Researcher: A loop phenylalanine stands out at this site, beside methionines and a few charged residues. The target is a DUF3747 domain-containing protein from Cyanophyceae.

Target sequence: MLKQRLHSLGLLTLTCISLGIGSGPAWGSQFGQKDVDQTKYAVVAMPIARGGYKLLVVEQVSNKRPCWAENGVQPTVIDPLLATFDFTGICGRSMDSNGYSIRVEQQDLGMEYRLSVEQQENELYLVGVRNRGGVEAKMVIGRTNGLVPGAFLKINLEPNWRITRRTFEERTLGHVYFTSDSIQAAFTPAAIQANPAPPATPVVSQTDAPVSPNTPTLPKPQAPQPITN

Starting minibinder: SVFEDHARVSRKLKKKRQVQFKKHGKTEKRQELYNAFLAAKTLEDLLDVLLDSLKAVDKMVKADKKGDKDLGMLRIFVRSAIFVVKVELEQ

Computed backbone of the complex, before any changes:
Amino acid sequence: MLKQRLHSLGLLTLTCISLGIGSGPAWGSQFGQKDVDQTKYAVVAMPIARGGYKLLVVEQVSNKRPCWAENGVQPTVIDPLLATFDFTGICGRSMDSNGYSIRVEQQDLGMEYRLSVEQQENELYLVGVRNRGGVEAKMVIGRTNGLVPGAFLKINLEPNWRITRRTFEERTLGHVYFTSDSIQAAFTPAAIQANPAPPATPVVSQTDAPVSPNTPTLPKPQAPQPITN
Amino acid sequence: SVFEDHARVSRKLKKKRQVQFKKHGKTEKRQELYNAFLAAKTLEDLLDVLLDSLKAVDKMVKADKKGDKDLGMLRIFVRSAIFVVKVELEQ
């Protein structure tokens, strides 16, 4: 498949484009995705024993009992109600890559990127981190908008990200996708809102408005490279 | 690791939660819950103490006519600790 031979051999491929190279998207996944009610999901930063945070996704599967409650804003503390009853059939819980992955433009990127919760200044970020490269190319998927030490914190997804469910032959599976429809949007960090600087003495050092990130703390990831030489 | 001792993991979790328990344990009953929390030595003991603490704190919250925010936050922290301990016991 030589679809990227448009450079020196473009004329040779023009006559066959519709026939030979017209294979569409990759056939690498038998899995599809299904849009879901976003209010039925909580994306949570959970503190762990050794320090740091783990990504937890909770689903309200049935309305029999609430699976979590929210307390406050900026940040929102999560009360994990499911911890204290038999949540079988009522709540879903995903806590590792067996339960969630990144999906962009209908491609599952779980082999290339892992989900990670990272602290930067006074908040936590959900990021996609390349498995085999450096950490220079990260997707910013969501943030907590503040930090309460020791609390479970709600991760608010960035505008171009949403939850979908994996499907196989139209059956909805338990796997959760963090989903974006545009590879460029996934790697263009929405302004990582820098924590506002502590109030400076007015007039002396007013370089901190607006609060859009001066520089994303994450490197801007490249679009996926073409498959060729 | 595959085998961090449950007692060692319990001590780490207690250390992370100790300030919150002490900070919010200002009444005689809260002090009793805190003392039981400090005495737990394994993840199983810690879970039992946390479950008892949750029952007690939930009753206090329901009875609290003043809307004590520290008591409400204690309940959330206790339930959060229960979640984490249950997850550790599953591994």

Modeller: That is the target's Phe152, which meets Ser80, Phe83 and Val84 on the binder's fourth helix. Every structure here, and every gain, loss or tie, is computed rather than measured.

Researcher: Where does F77Y+F83Y fall: stronger, weaker or unchanged?

Modeller: Predicted binding is about unchanged, so the start remains the working design. Binder Tyr77 keeps the target's Ala151 but loses Gly150. Tyr83 retains most of the phenylalanine's hydrophobic neighbours, gives up target Pro80 and hydrogen-bonds to Arg93. Gains and losses may cancel.

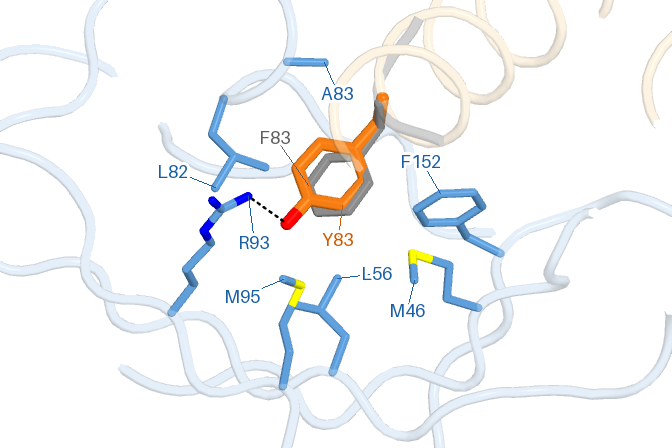
F83Y beside target Met46, Arg93 and Phe152, with the old side chain gray, the new one orange and target residues blue. Each close-up shows one of several predicted models, with close polar atoms joined by dashes; the discussion ignores those that don't recur across predictions.

Researcher: A colleague thinks Q18Y+Q31N+K86R binds more poorly. Is that so?

Modeller: No, it is predicted to bind more strongly and becomes the working design. Binder positions 18 and 31 make no lasting target contact, and Arg86 hydrogen-bonds to the target's Ala83 backbone as lysine did. The pose shifts, and binder Asp5 gains a salt bridge with target Arg50. That may help, but no single edit can be credited.

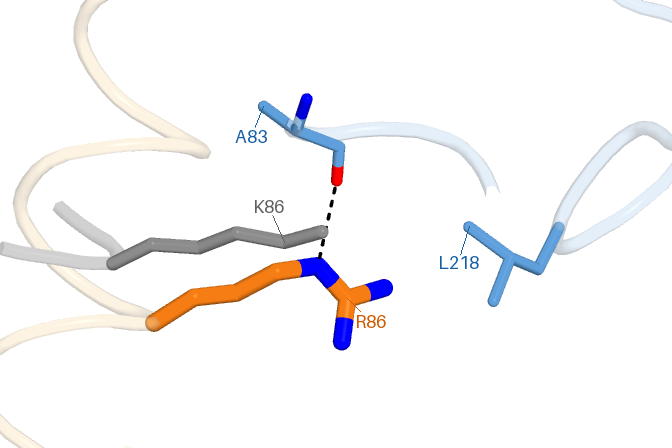
K86R near target Ala83, with the old binder overlaid on the new pose.

Researcher: Is binding diminished with L38Q+G72K?

Modeller: No, predicted binding improves, and these edits carry forward too. Both positions, in the second and fourth helices, stay clear of the target before and after. Binder Asp5 now rests against target Ala49, but the contacts hardly explain the gain.

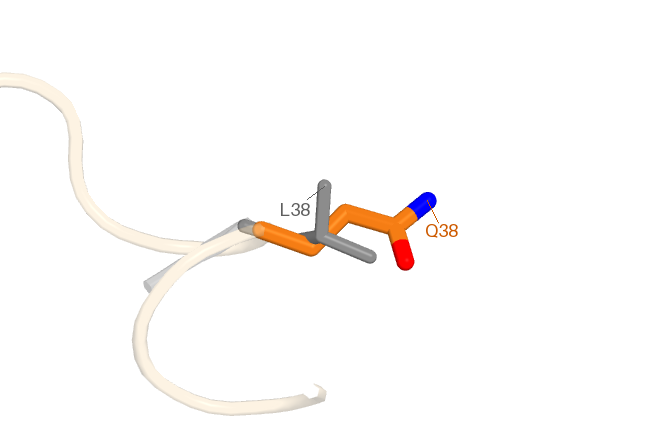
L38Q, with no target residue near enough to draw.

Researcher: Is M73S+R79K+S80L likely to strengthen binding?

Modeller: No, predicted binding is far weaker, with no reliable placement on the target. In the working design, Met73 touches target Val77, Arg79 forms a salt bridge with Asp79, and Ser80 sits against Pro80 and Phe152. Lysine keeps the charge but has less reach than arginine; any of these edits could be responsible.

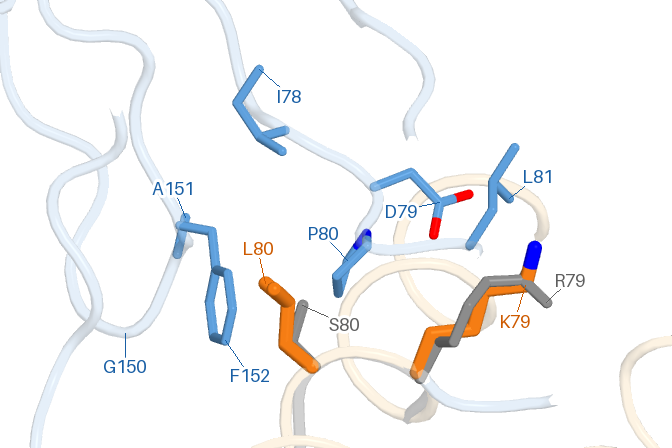
R79K and S80L overlaid on the earlier pose, near target Asp79, Pro80 and Phe152.

Researcher: Stronger, weaker or the same for L54F+S80D+E90F?

Modeller: Much weaker in the prediction, and the binding mode is uncertain. Binder Leu54, in the third helix, had leaned on target Thr84. Phe90 cannot keep glutamate's salt bridge with target Arg93, and Asp80 would put a charge against the nonpolar Pro80 and Phe152. Both look costly.

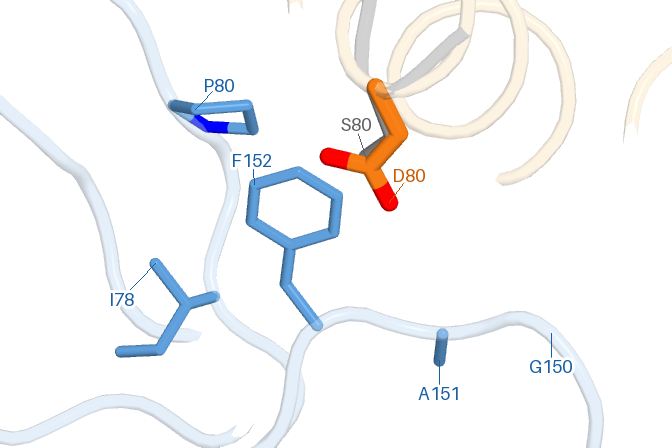
S80D overlaid on the earlier pose, near target Pro80 and Phe152.

Researcher: My colleague expects poorer binding from E28D+V84I+R86K. Do you agree?

Modeller: No, predicted binding is comparable, and the working design stays. Binder position 28 remains off the interface. Ile84 keeps valine's contacts with target Met46 and Phe152 and adds Pro47, while Lys86 preserves the bond to Ala83. These similar side chains seem to do the same jobs.

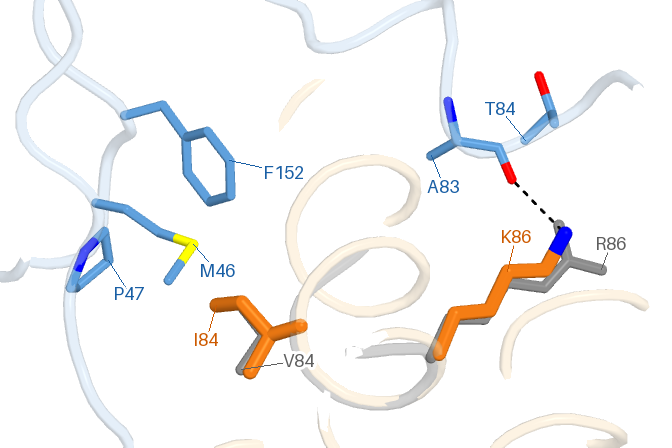
V84I and R86K with target Met46, Pro47, Ala83 and Phe152.

Researcher: Does F83Y+V84E+E90N reduce binding?

Modeller: Yes, the predicted drop is large. Binder Tyr83 again hydrogen-bonds to target Arg93, but Glu84 loses Met46, Asn90 loses the salt bridge, and first-helix contacts with Ala49 and Arg50 disappear. Since tyrosine was tolerated earlier, I suspect the charge on a hydrophobic patch, the missing bridge, or both.

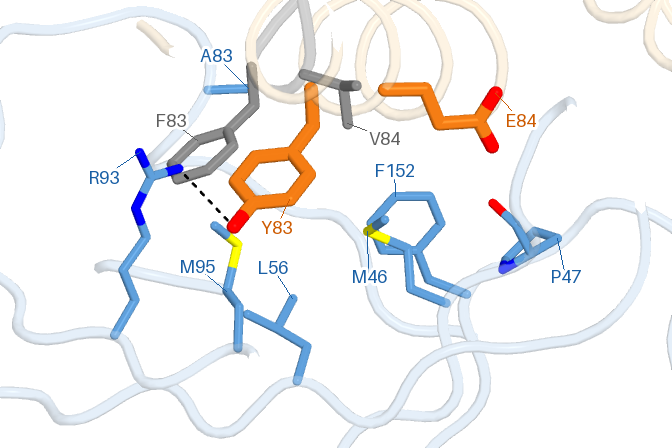
F83Y and V84E near target Met46, Arg93 and Phe152, with the old binder overlaid on the new pose.

Researcher: Would I82E+F83Y+V84D strengthen binding?

Modeller: No, it is expected to weaken it greatly, and no dependable complex emerges. Binder Ile82 had touched target Thr84, and Val84 covered Met46 and Phe152. Acids flanking the tyrosine would have to shed water to fill those places, which is probably unfavorable.

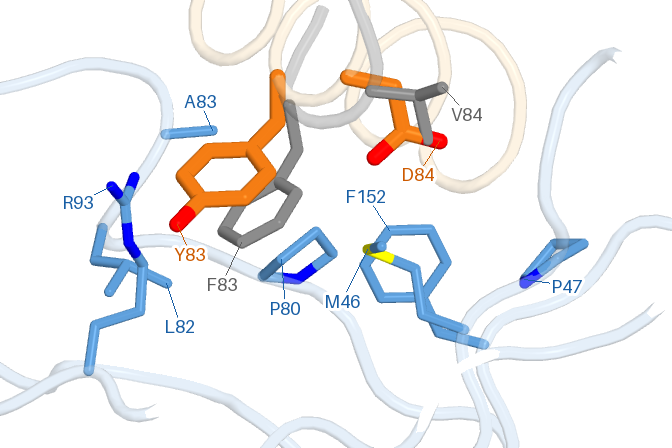
F83Y and V84D overlaid on the earlier pose, near target Met46 and Phe152.

Researcher: How would you sort L54T+E90S: stronger, weaker or unchanged?

Modeller: Far weaker, by prediction. Binder Thr54 no longer holds target Thr84, and Ser90 lets go of Arg93. Binder Ile82 also slips from Thr84 to Ala83. Both replacements may simply be too short, and serine lacks the charge as well.

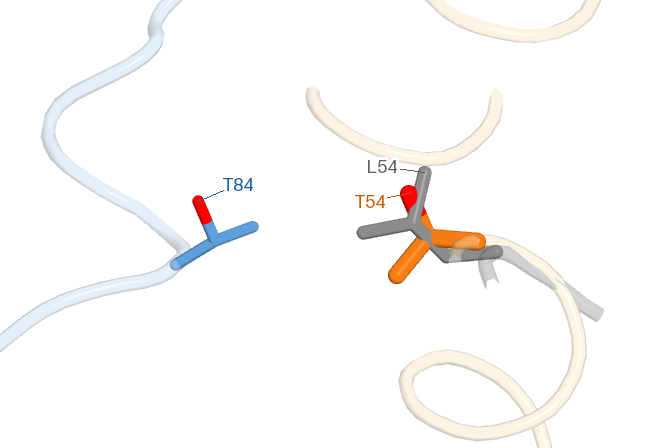
L54T beside target Thr84.

Researcher: Is my colleague right that R86P+E90R binds more poorly?

Modeller: Yes, predicted binding falls sharply, with no convincing pose. Proline cannot donate the hydrogen bond that binder Arg86 gave target Ala83, and it may distort the helix. Arg90 would face target Arg93 with a like charge where glutamate attracted it.

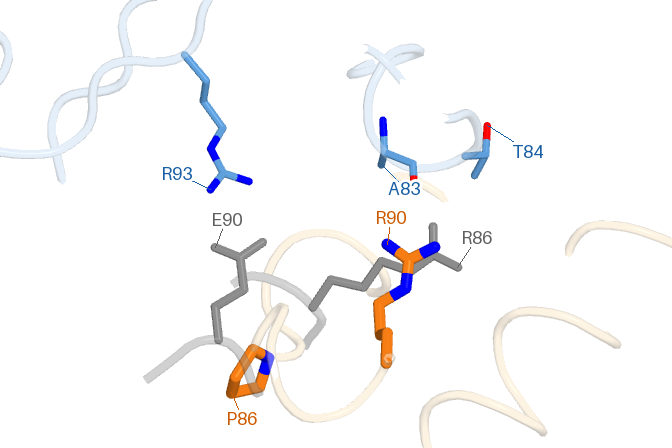
R86P and E90R overlaid on the earlier pose, near target Ala83 and Arg93.

Researcher: Is binding diminished in D5E+R79Q+V87L?

Modeller: Yes, greatly, in the prediction. Binder Glu5 forms a salt bridge with target Arg50 but leaves Ala49. Gln79 replaces arginine's salt bridge with hydrogen bonds to target Asp79 and Thr84, while binder Arg75 takes over the charge pairing. Leu87 adds target Met46 to its Met95 contact, as binder Phe83 loses Met95. With so much compensation, the contacts leave the size of the loss unexplained.

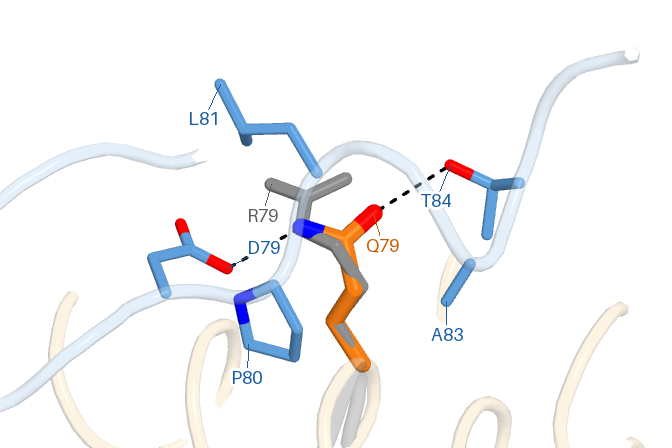
R79Q with target Asp79, Pro80, Leu81 and Thr84.

Researcher: Is L54I+R86L likely to give tighter binding?

Modeller: No, the modelled binding is much weaker. Binder Ile54 loses target Thr84, and Leu86 only grazes Ala83, having no side-chain donor for its backbone. Binder Val84 also leaves Met46, though Arg79 gains a hydrogen bond to Thr84. Shape may matter at position 54, since isoleucine is as hydrophobic as leucine.

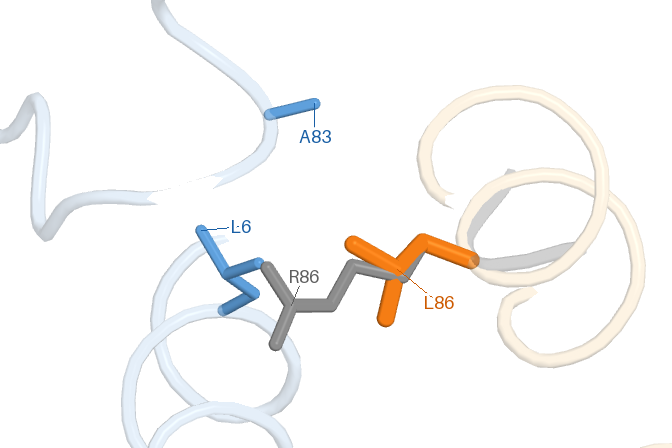
R86L near target Ala83, with the old binder overlaid on the new pose.

Researcher: Which bin takes D5S+R79D: stronger, weaker or no change?

Modeller: Weaker, by a wide predicted margin. The binder's new Asp79 lies close to the target's own Asp79, likely turning attraction into repulsion, and no longer reaches Leu81. Binder Ser5 loses target Arg50 and scarcely brushes Ala49. Contacts from binder His6, Ile82 and Val84 are disturbed too.

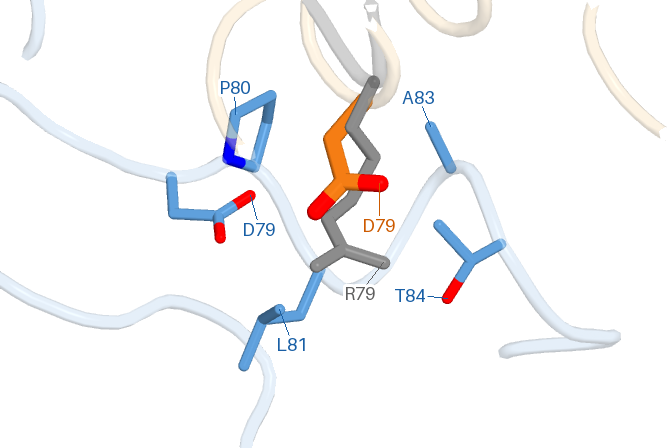
R79D with target Asp79, Pro80, Leu81 and Thr84.

Researcher: My colleague thinks H6I+S80M binds less well. Does it?

Modeller: No, predicted binding is similar, so the working design stands. Binder Met80 keeps target Pro80 and Phe152 and adds Ala151, so a larger, flexible side chain apparently fits. Perhaps offsetting that, Ile6 holds Ala49 more loosely than histidine did, and binder Asp5 and Met73 lose Ala49 and Val77 respectively.

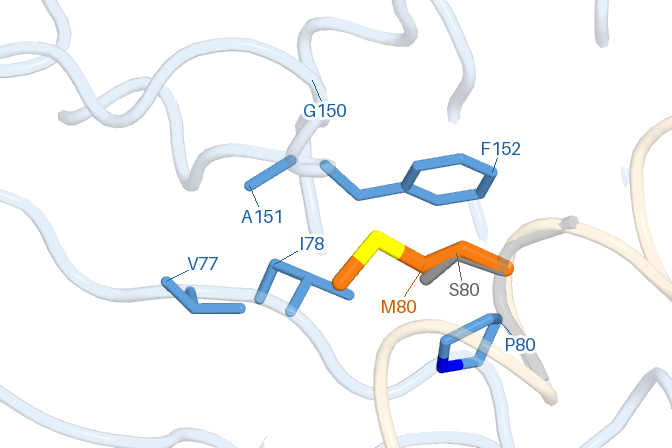
S80M with target Pro80, Ala151 and Phe152.

Researcher: Does R79P+R86G diminish binding?

Modeller: Yes, severely in the prediction, and its position on the target is unresolved. The edits remove the side chains that bond to target Asp79 and the Ala83 backbone. Proline and glycine also tend to destabilize helices, so the binding helix itself may suffer.

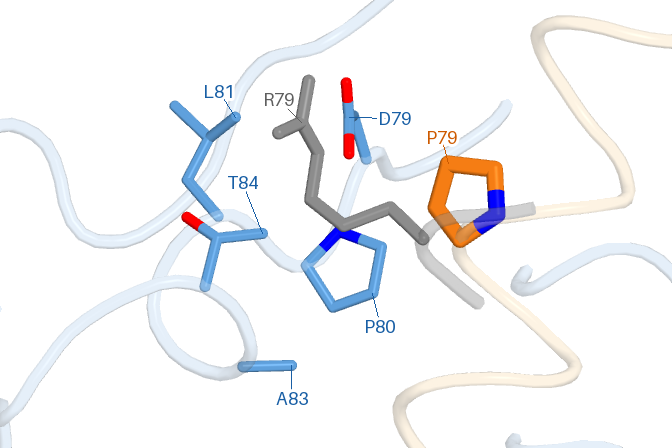
R79P overlaid on the earlier pose, near target Asp79 and Thr84.

Researcher: Which design comes out best overall?

Modeller: The one carrying Q18Y+Q31N+L38Q+G72K+K86R. It is predicted to bind far better than the start, with a confidently modelled interface, although only Arg86 among its new residues touches the target.

Final sequence: SVFEDHARVSRKLKKKRYVQFKKHGKTEKRNELYNAFQAAKTLEDLLDVLLDSLKAVDKMVKADKKGDKDLKMLRIFVRSAIFVVRVELEQ

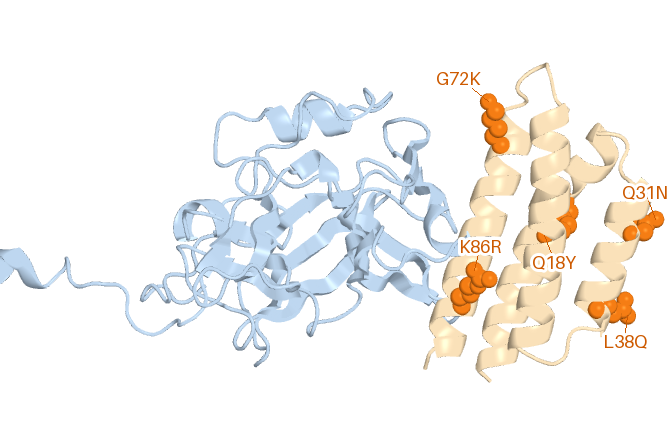
The final complex, with the target pale blue, the binder pale orange and side chains that differ from the start as orange spheres.

Researcher: So what does this target want from a binder?

Modeller: The predictions favor a helix with a hydrophobic centre and matched charges around it. An aromatic ring at binder position 83 nestles among target Met46, Leu56, Leu82, Met95 and Phe152, supported by valine or isoleucine at 84 and serine or methionine at 80. Around these, they favor Arg79 opposite target Asp79, Glu90 opposite Arg93, and arginine or lysine at 86 for the Ala83 backbone. Binder Leu54 and Ile82 cover target Thr84, while Asp5 meets Ala49 and Arg50.

They disfavor acids at binder positions 80, 82 and 84, like charges facing target Asp79 or Arg93, losing Leu54's contact, and proline or glycine within the binding helix. Every variant combines edits, so these preferences for individual positions remain inferences.